# Reshaping a minibinder against an AraC family regulator

A methionine lies on the face of a target helix, with a tryptophan beside it and a glutamate to either side along the helix. This patch and the neighbouring loops and strands form the site studied here, on an AraC family transcriptional regulator from Xylanimonas. The sequence may represent just one domain.

Target: MSSTIDAQVRAVPAVHVASLTRTAPGYTGEEIGPVVEPMFTEAARLLEVAGVAVAGPPLAQYDPTEPGEAPARGVLVTVAFPVADTTTAVPGLDVQTLPAIDRAAVTVYRGGMDGVGEAWMAFMAWLEAEGHTPTPTAREVYVLPPQTPEDAWTTELVQPLA

Starting binder: SRPRRLTREERRRKEERAFRNLLQIADMLERKGVKAREVAEERYRRTGSAREAAEALEEAAKGNPEAQAVWDMVARFVGRFLPPEQ

All structures and binding effects here are model predictions, and experiments might show otherwise.

The binder's helix 1 runs along target E118, M121, A125 and E128. Its helix 4 lays F77 against target W120, M124 and A138 and also reaches the adjoining loops. Each mutant is made from, and compared with, the parent, meaning the best design so far.

## K32→R

Binder K32, in helix 1, forms a salt bridge with target E128. The predicted affinity conferred by K32→R roughly equals that of the parent. Arginine keeps the bridge, suggesting that either positive side chain serves. The parent is unchanged.

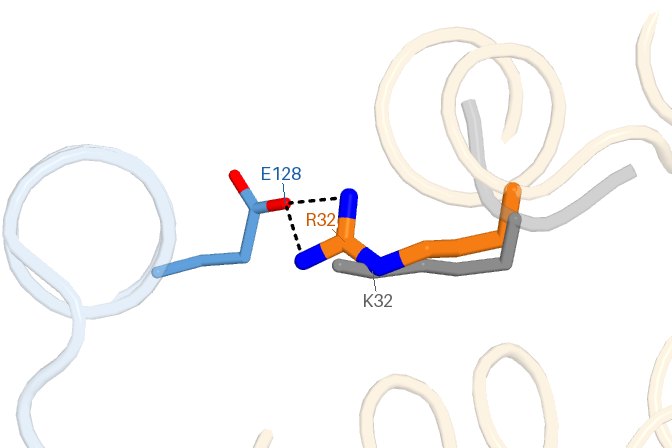
K32→R beside target E128, with the old side chain gray, the new one orange and target residues blue. Each close-up shows one of several predicted models, with close polar atoms joined by dashes; a bond that most other predictions lack is treated as absent in the text.

## D72→R/R76→L

In helix 4, binder D72 grazes target P71. Binder R76 lies against target Y27, P71 and P136 and hydrogen-bonds to Q159 and the backbone of T135 and P136. The predicted verdict is a greatly impaired binder.

L76 retains only Y27, while R72 brushes target G68 and E69. Leucine cannot supply arginine's hydrogen bonds, a likely cost, although R72 may share the blame. Neither replacement is kept.

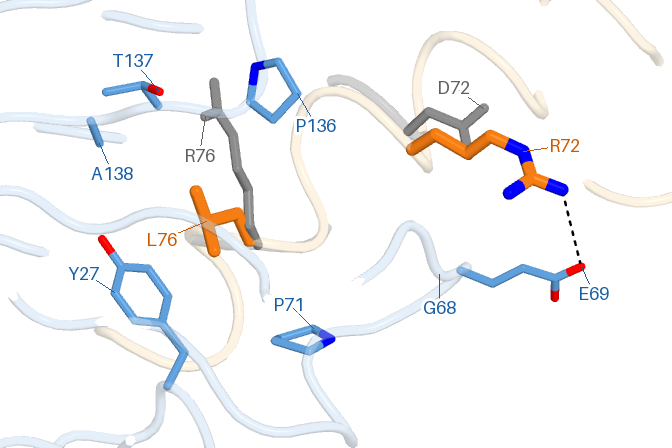
D72→R/R76→L near target Y27, G68, E69, P71 and P136.

## P3→R

Binder P3, in the N-terminal loop, has no lasting contact with the target. Carrying P3→R, the binder forms a modelled interaction about as strong as the parent's. Arginine finds no steady partner either, which probably explains the indifference. The parent stays.

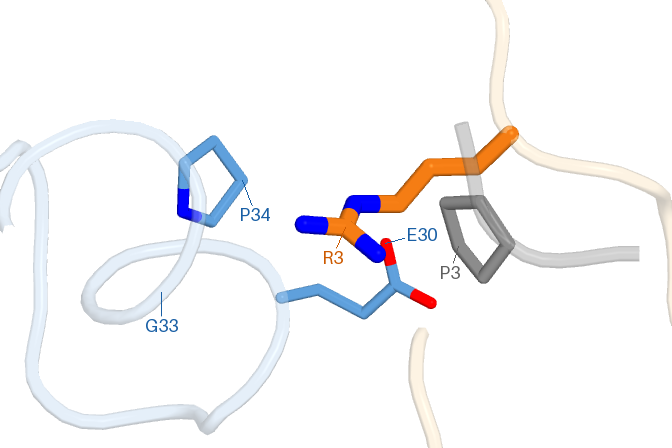
P3→R with target E30, G33 and P34.

## A75→G

Binder A75 sits in helix 4 without steadily touching the target. With A75→G in place, the binder is expected to bind less well. Glycine makes no contact either, and binder V74 gains one with target M124, so contacts do not explain the loss. Glycine's flexibility may destabilize the helix. Alanine is retained.

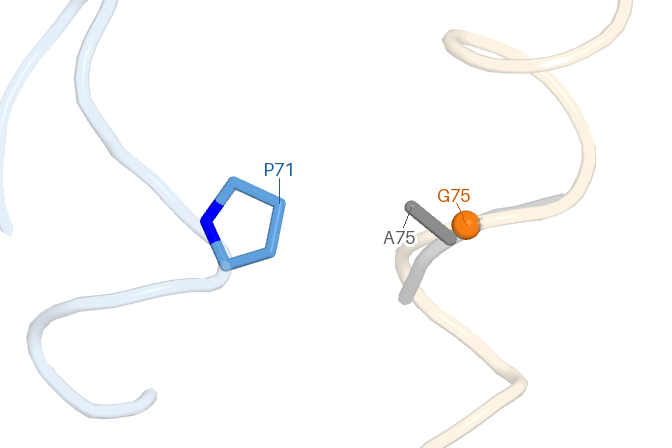
A75→G with target P71.

## N21→R/D72→R

Binder N21, in helix 1, rests against target E118 and hydrogen-bonds to it, while binder D72 skims target P71. After N21→R/D72→R, predicted affinity is much lower.

R21 still touches E118 but forms neither a hydrogen bond nor a salt bridge, and R72 has no steady partner. Placing arginine near an acid evidently does not ensure pairing. D72→R occurs in both large losses so far, but never alone, so its share is uncertain. The mutant is discarded.

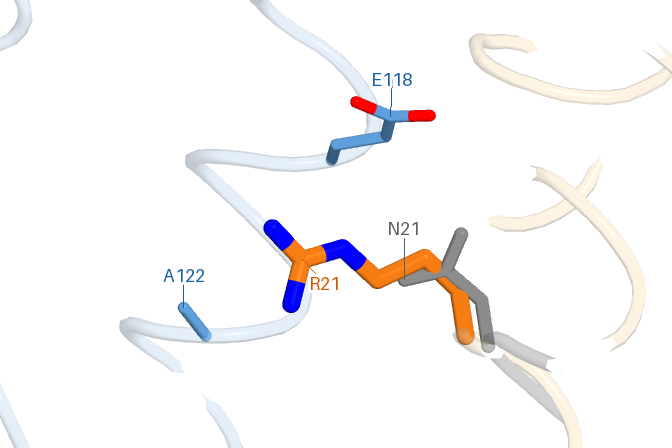
N21→R near target E118 and A122.

## Q24→L/K32→R

In helix 1, binder Q24 only grazes target M121, and binder K32 pairs with target E128. The computed affinity conferred by Q24→L/K32→R exceeds that of the parent.

L24 settles against M121, and R32 both lies against E128 and bridges to it. The gain comes even though binder N21 loses its hydrogen bond to target E118 and binder M73 leaves target M124. Because K32→R alone was neutral, leucine is the likelier contributor, its nonpolar side chain suiting methionine better than an amide does. This mutant becomes the parent.

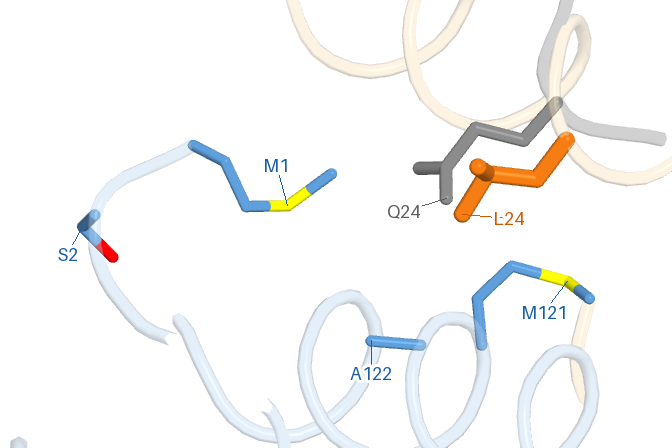
Q24→L near target M121 and A122.

## L24→V/D72→S

Binder L24 now covers target M121, while binder D72 lightly touches target E69 and P71. The model's verdict on this pair is an impaired binder.

V24 only brushes target M121 and A125, S72 has no steady contact, and binder M28 loses A125. Valine is probably too short to replace leucine here, though serine's effect is not separated. Both replacements are dropped.

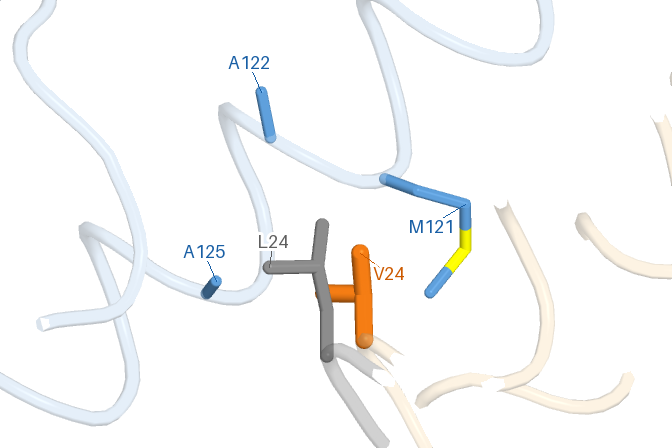
L24→V near target M121, A122 and A125.

## R17→K/R76→Q

Binder R17, in helix 1, forms a salt bridge with target E118. Binder R76 touches target Y27 and P136 and bonds to Q159 and the backbone of T135 and P136. Carrying R17→K/R76→Q, the binder forms a far weaker predicted interaction than the parent does.

K17 touches E118 without bridging. Q76 keeps Y27 and P136, including the latter's backbone bond, but loses T135 and Q159. Both side chains lack arginine's long reach and forked hydrogen-bond donor, and either loss could matter. The parent stands.

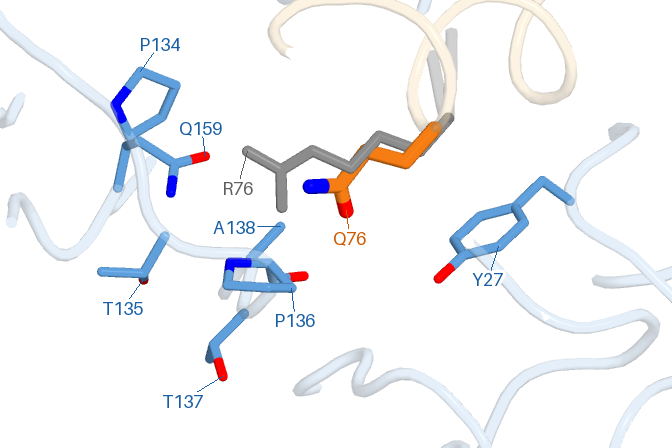
R76→Q among target Y27, T135, P136 and Q159.

## R76→F/G79→N

Binder R76 holds the target's T135–P136 loop and Q159, and binder G79, a turn further along helix 4, skims target Y27, T28 and G29. With R76→F/G79→N in place, the binder is predicted to bind much worse.

The pose shifts. F76 meets target I32, Y62, P71 and V75, while N79 touches target G26 and Y27 and bonds to the E30 backbone. Binder R51 and E58 also reach Y27. These contacts apparently cannot make up for the arginine's network, and added bulk at binder position 79 may help displace the helix. Neither replacement is kept.

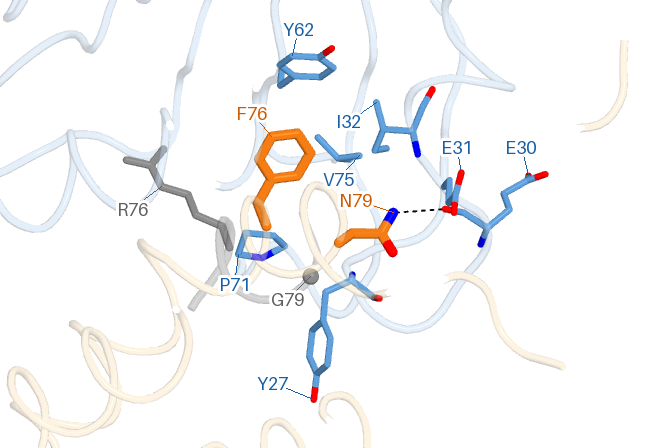
R76→F/G79→N among target Y27, E30, I32, Y62, P71 and V75.

## R76→M

Here binder R76, with its hydrogen bonds to target T135, P136 and Q159, is replaced alone. After R76→M, modelled affinity is lower.

M76 merely grazes target Y62, V75, P136 and A138. Binder M73 gains target T135 and P136, and binder V78 gains target Y27, without rescuing the mutant. Methionine offers length but no comparable donors, which suggests that arginine's polar tip matters. Arginine stays.

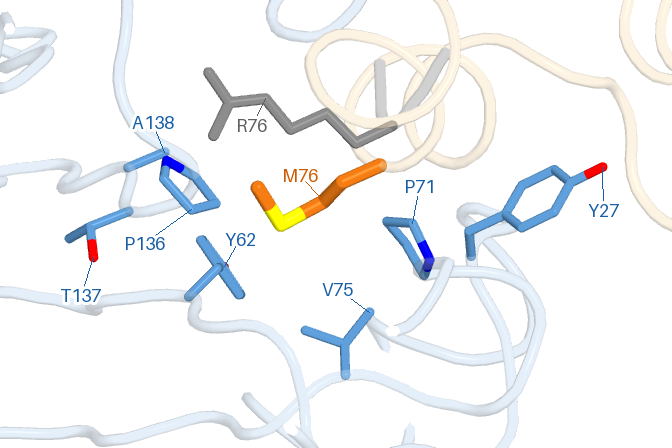
R76→M among target Y62, V75, P136 and A138.

## N21→T

In the current parent, binder N21 touches target E118 without hydrogen-bonding to it. The predicted affinity conferred by N21→T surpasses that of the parent.

T21 contacts both E118 and target M121, and binder M73 gains target M124 and L127. Threonine's compact branch, with its methyl group, plausibly extends the nonpolar cover that binder L24 and I25 give M121. This mutant becomes the parent.

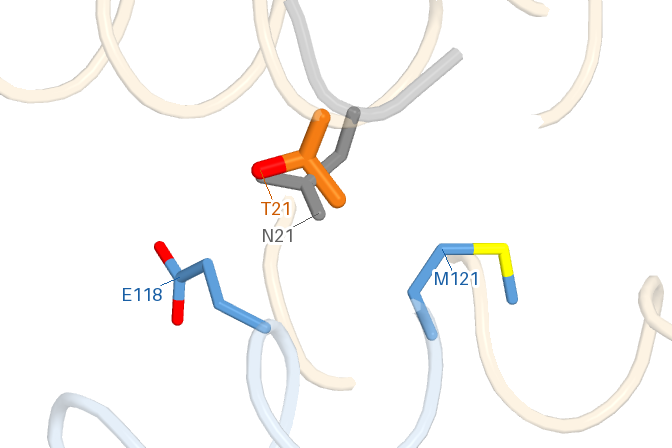
N21→T beside target E118 and M121.

## F81→Q

Binder F81, late in helix 4, lies across target G117, E118 and M121. The computed verdict on F81→Q is an impaired binder.

Q81 keeps only G117. Binder R80 gains target Y27, but binder M73 loses target L127, and a backbone hydrogen bond between binder G79 and target G29 disappears. A broad ring probably fits the flat surface over G117 and reaches M121 better than a flexible amide can. Phenylalanine is retained.

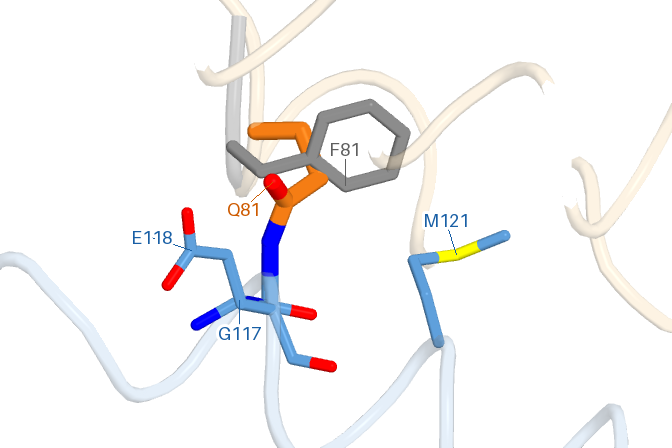
F81→Q beside target G117, E118 and M121.

## R80→P

Binder R80, in helix 4, forms a salt bridge with target E140. Carrying R80→P, the binder forms a predicted interaction that approximately matches the parent's.

P80 rests on target Y27. The bridge is gone, binder M73 and V74 lose target M124, and binder F77 loses target A138. The contacts do not readily explain this tolerance, though proline may do little harm so near the helix's end. The parent is unchanged.

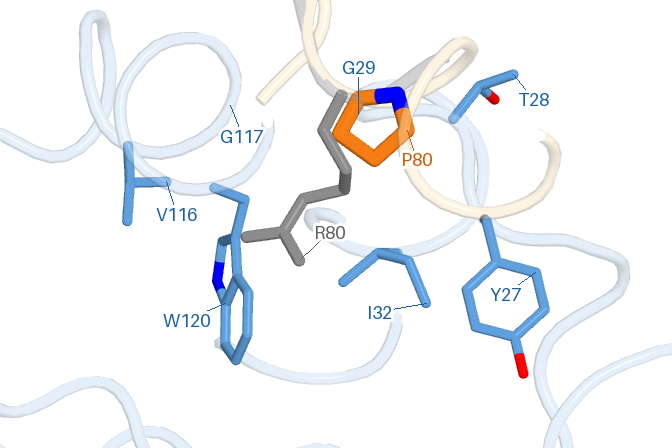
R80→P near target Y27, G29, I32 and W120.

## R32→Y/F81→L

Binder R32 pairs with target E128, and binder F81 spans target G117, E118 and M121. With R32→Y/F81→L in place, the binder is expected to bind worse.

Y32 offers E128 a neutral hydrogen bond, and L81 touches only E118. As with F81→Q, the binder's M73 contact with target L127 and its G79 bond to target G29 vanish. The repetition suggests that the ring helps seat helix 4, although the lost charge may also count. The mutant is set aside.

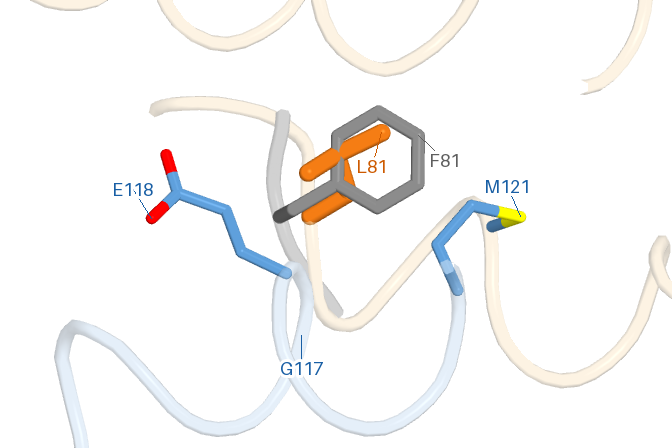
F81→L beside target G117, E118 and M121.

## R76→Y/P84→R

Binder R76 bonds to target T135, P136 and Q159, while binder P84, in the C-terminal loop, grazes target E30. After R76→Y/P84→R, computed affinity is far lower.

Y76 touches target Y27, P71 and P136 and bonds to the P136 backbone, but not to T135 or Q159. R84 lies against E30 without a salt bridge. A hydroxyl seems a poor substitute for arginine's several donors, though R84's part is not isolated. Both replacements are dropped.

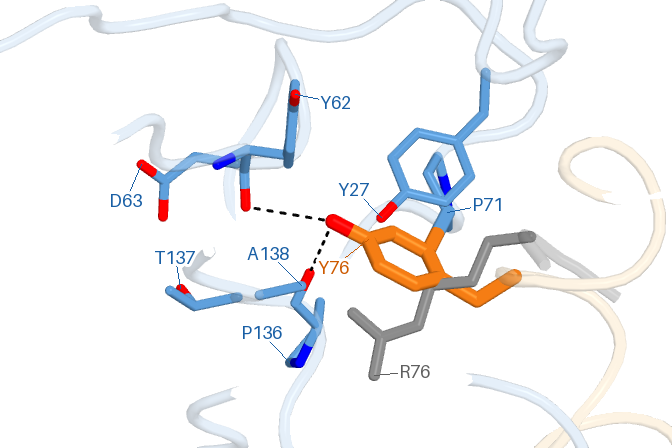
R76→Y among target Y27, P71 and P136.

## R31→K/P84→A

Binder R31, in helix 1, bridges to target E128, and binder P84 brushes target E30. The predicted affinity conferred by R31→K/P84→A is about equal to the parent's.

K31 preserves the bridge and A84 rests against E30. Binder R32 adds close contact with E128, while binder M73 loses target L127. As at binder position 32, either positive residue appears adequate. The parent stays.

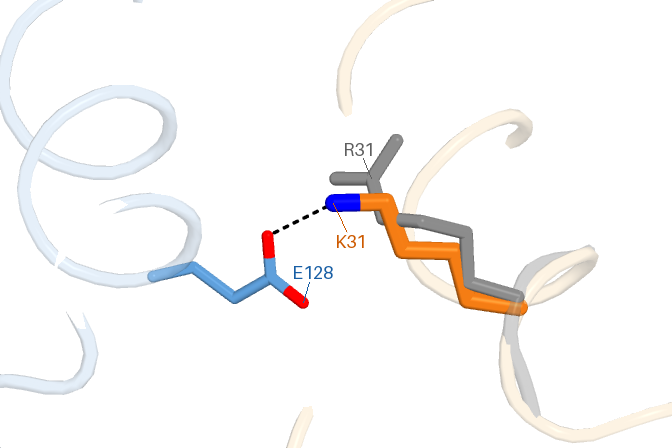
R31→K beside target E128.

## R2→N

Binder R2, in the N-terminal loop, has no steady target contact. The modelled verdict on R2→N is an essentially equivalent binder. Asparagine likewise stays clear, consistent with this loop lying outside the interface. The replacement is not adopted.

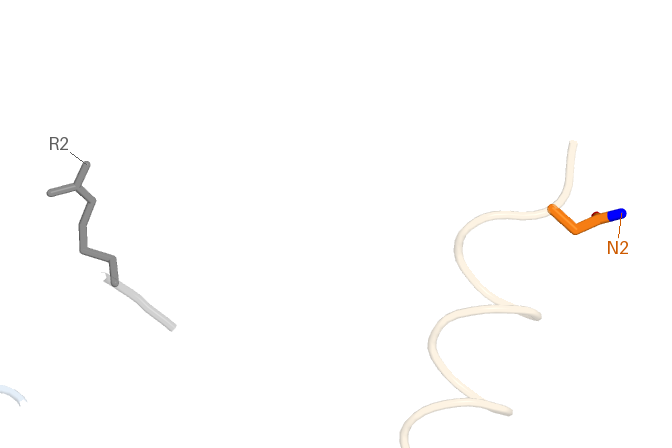
R2→N, with the old binder laid onto the new pose and no target residue close enough to draw.

## R31→N/R80→E

Binder R31 and R80 form salt bridges with target E128 and E140, respectively. Carrying R31→N/R80→E, the binder forms a much weaker predicted interaction than the parent does.

N31 keeps a hydrogen bond to E128. E80 makes a backbone bond with target Y27 but brings negative charge close to E140. Binder M28 loses target A125, and binder M73 loses target M124 and L127. Since proline was tolerated at position 80, repulsion is a likelier cause than the missing E140 bridge, and the lost charge at position 31 may add to it. Neither replacement is kept.

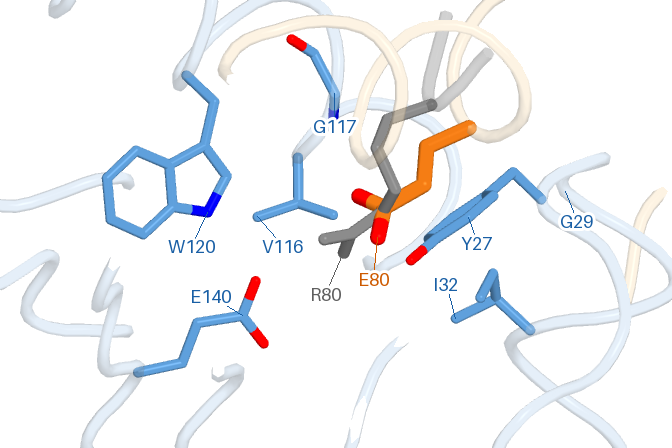
R80→E near target Y27, W120 and E140.

## N21→T/Q24→L/K32→R

The best design overall carries N21→T/Q24→L/K32→R. It is predicted to bind far better than the starting binder, and its interface is modelled with confidence.

Final binder: SRPRRLTREERRRKEERAFRTLLLIADMLERRGVKAREVAEERYRRTGSAREAAEALEEAAKGNPEAQAVWDMVARFVGRFLPPEQ

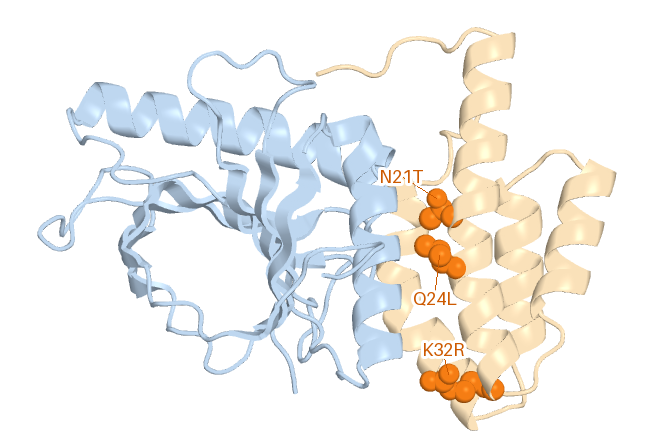
The final complex, with the target pale blue, the binder pale orange and side chains that differ from the start shown as orange spheres.

## What this target wants

The predictions favor close, largely nonpolar cover of target M121. On the binder, that means threonine at 21, leucine at 24 and phenylalanine at 81, alongside I25 and V74. Binder M28, M73 and F77 extend the contact over target W120, M124, A125 and L127, although they, like I25 and V74, were never varied.

Around this core, the predictions favor arginine at binder position 76, bonding to target Q159 and the T135–P136 backbone. Every mutant lacking it fares worse. Binder positions 31 and 32 accept lysine or arginine opposite target E128, and R17 is best kept opposite E118. The bridge from binder R80 to target E140 appears dispensable, and binder positions 2 and 3 tolerate the changes tried.

The predictions disfavor glycine at binder position 75 and glutamine at 81. With less certainty, because these replacements came in pairs, they also argue against valine at 24, leucine at 81, arginine at 21 or 72, asparagine at 79, neutral residues at 31 or 32, and an acid at 80 facing target E140.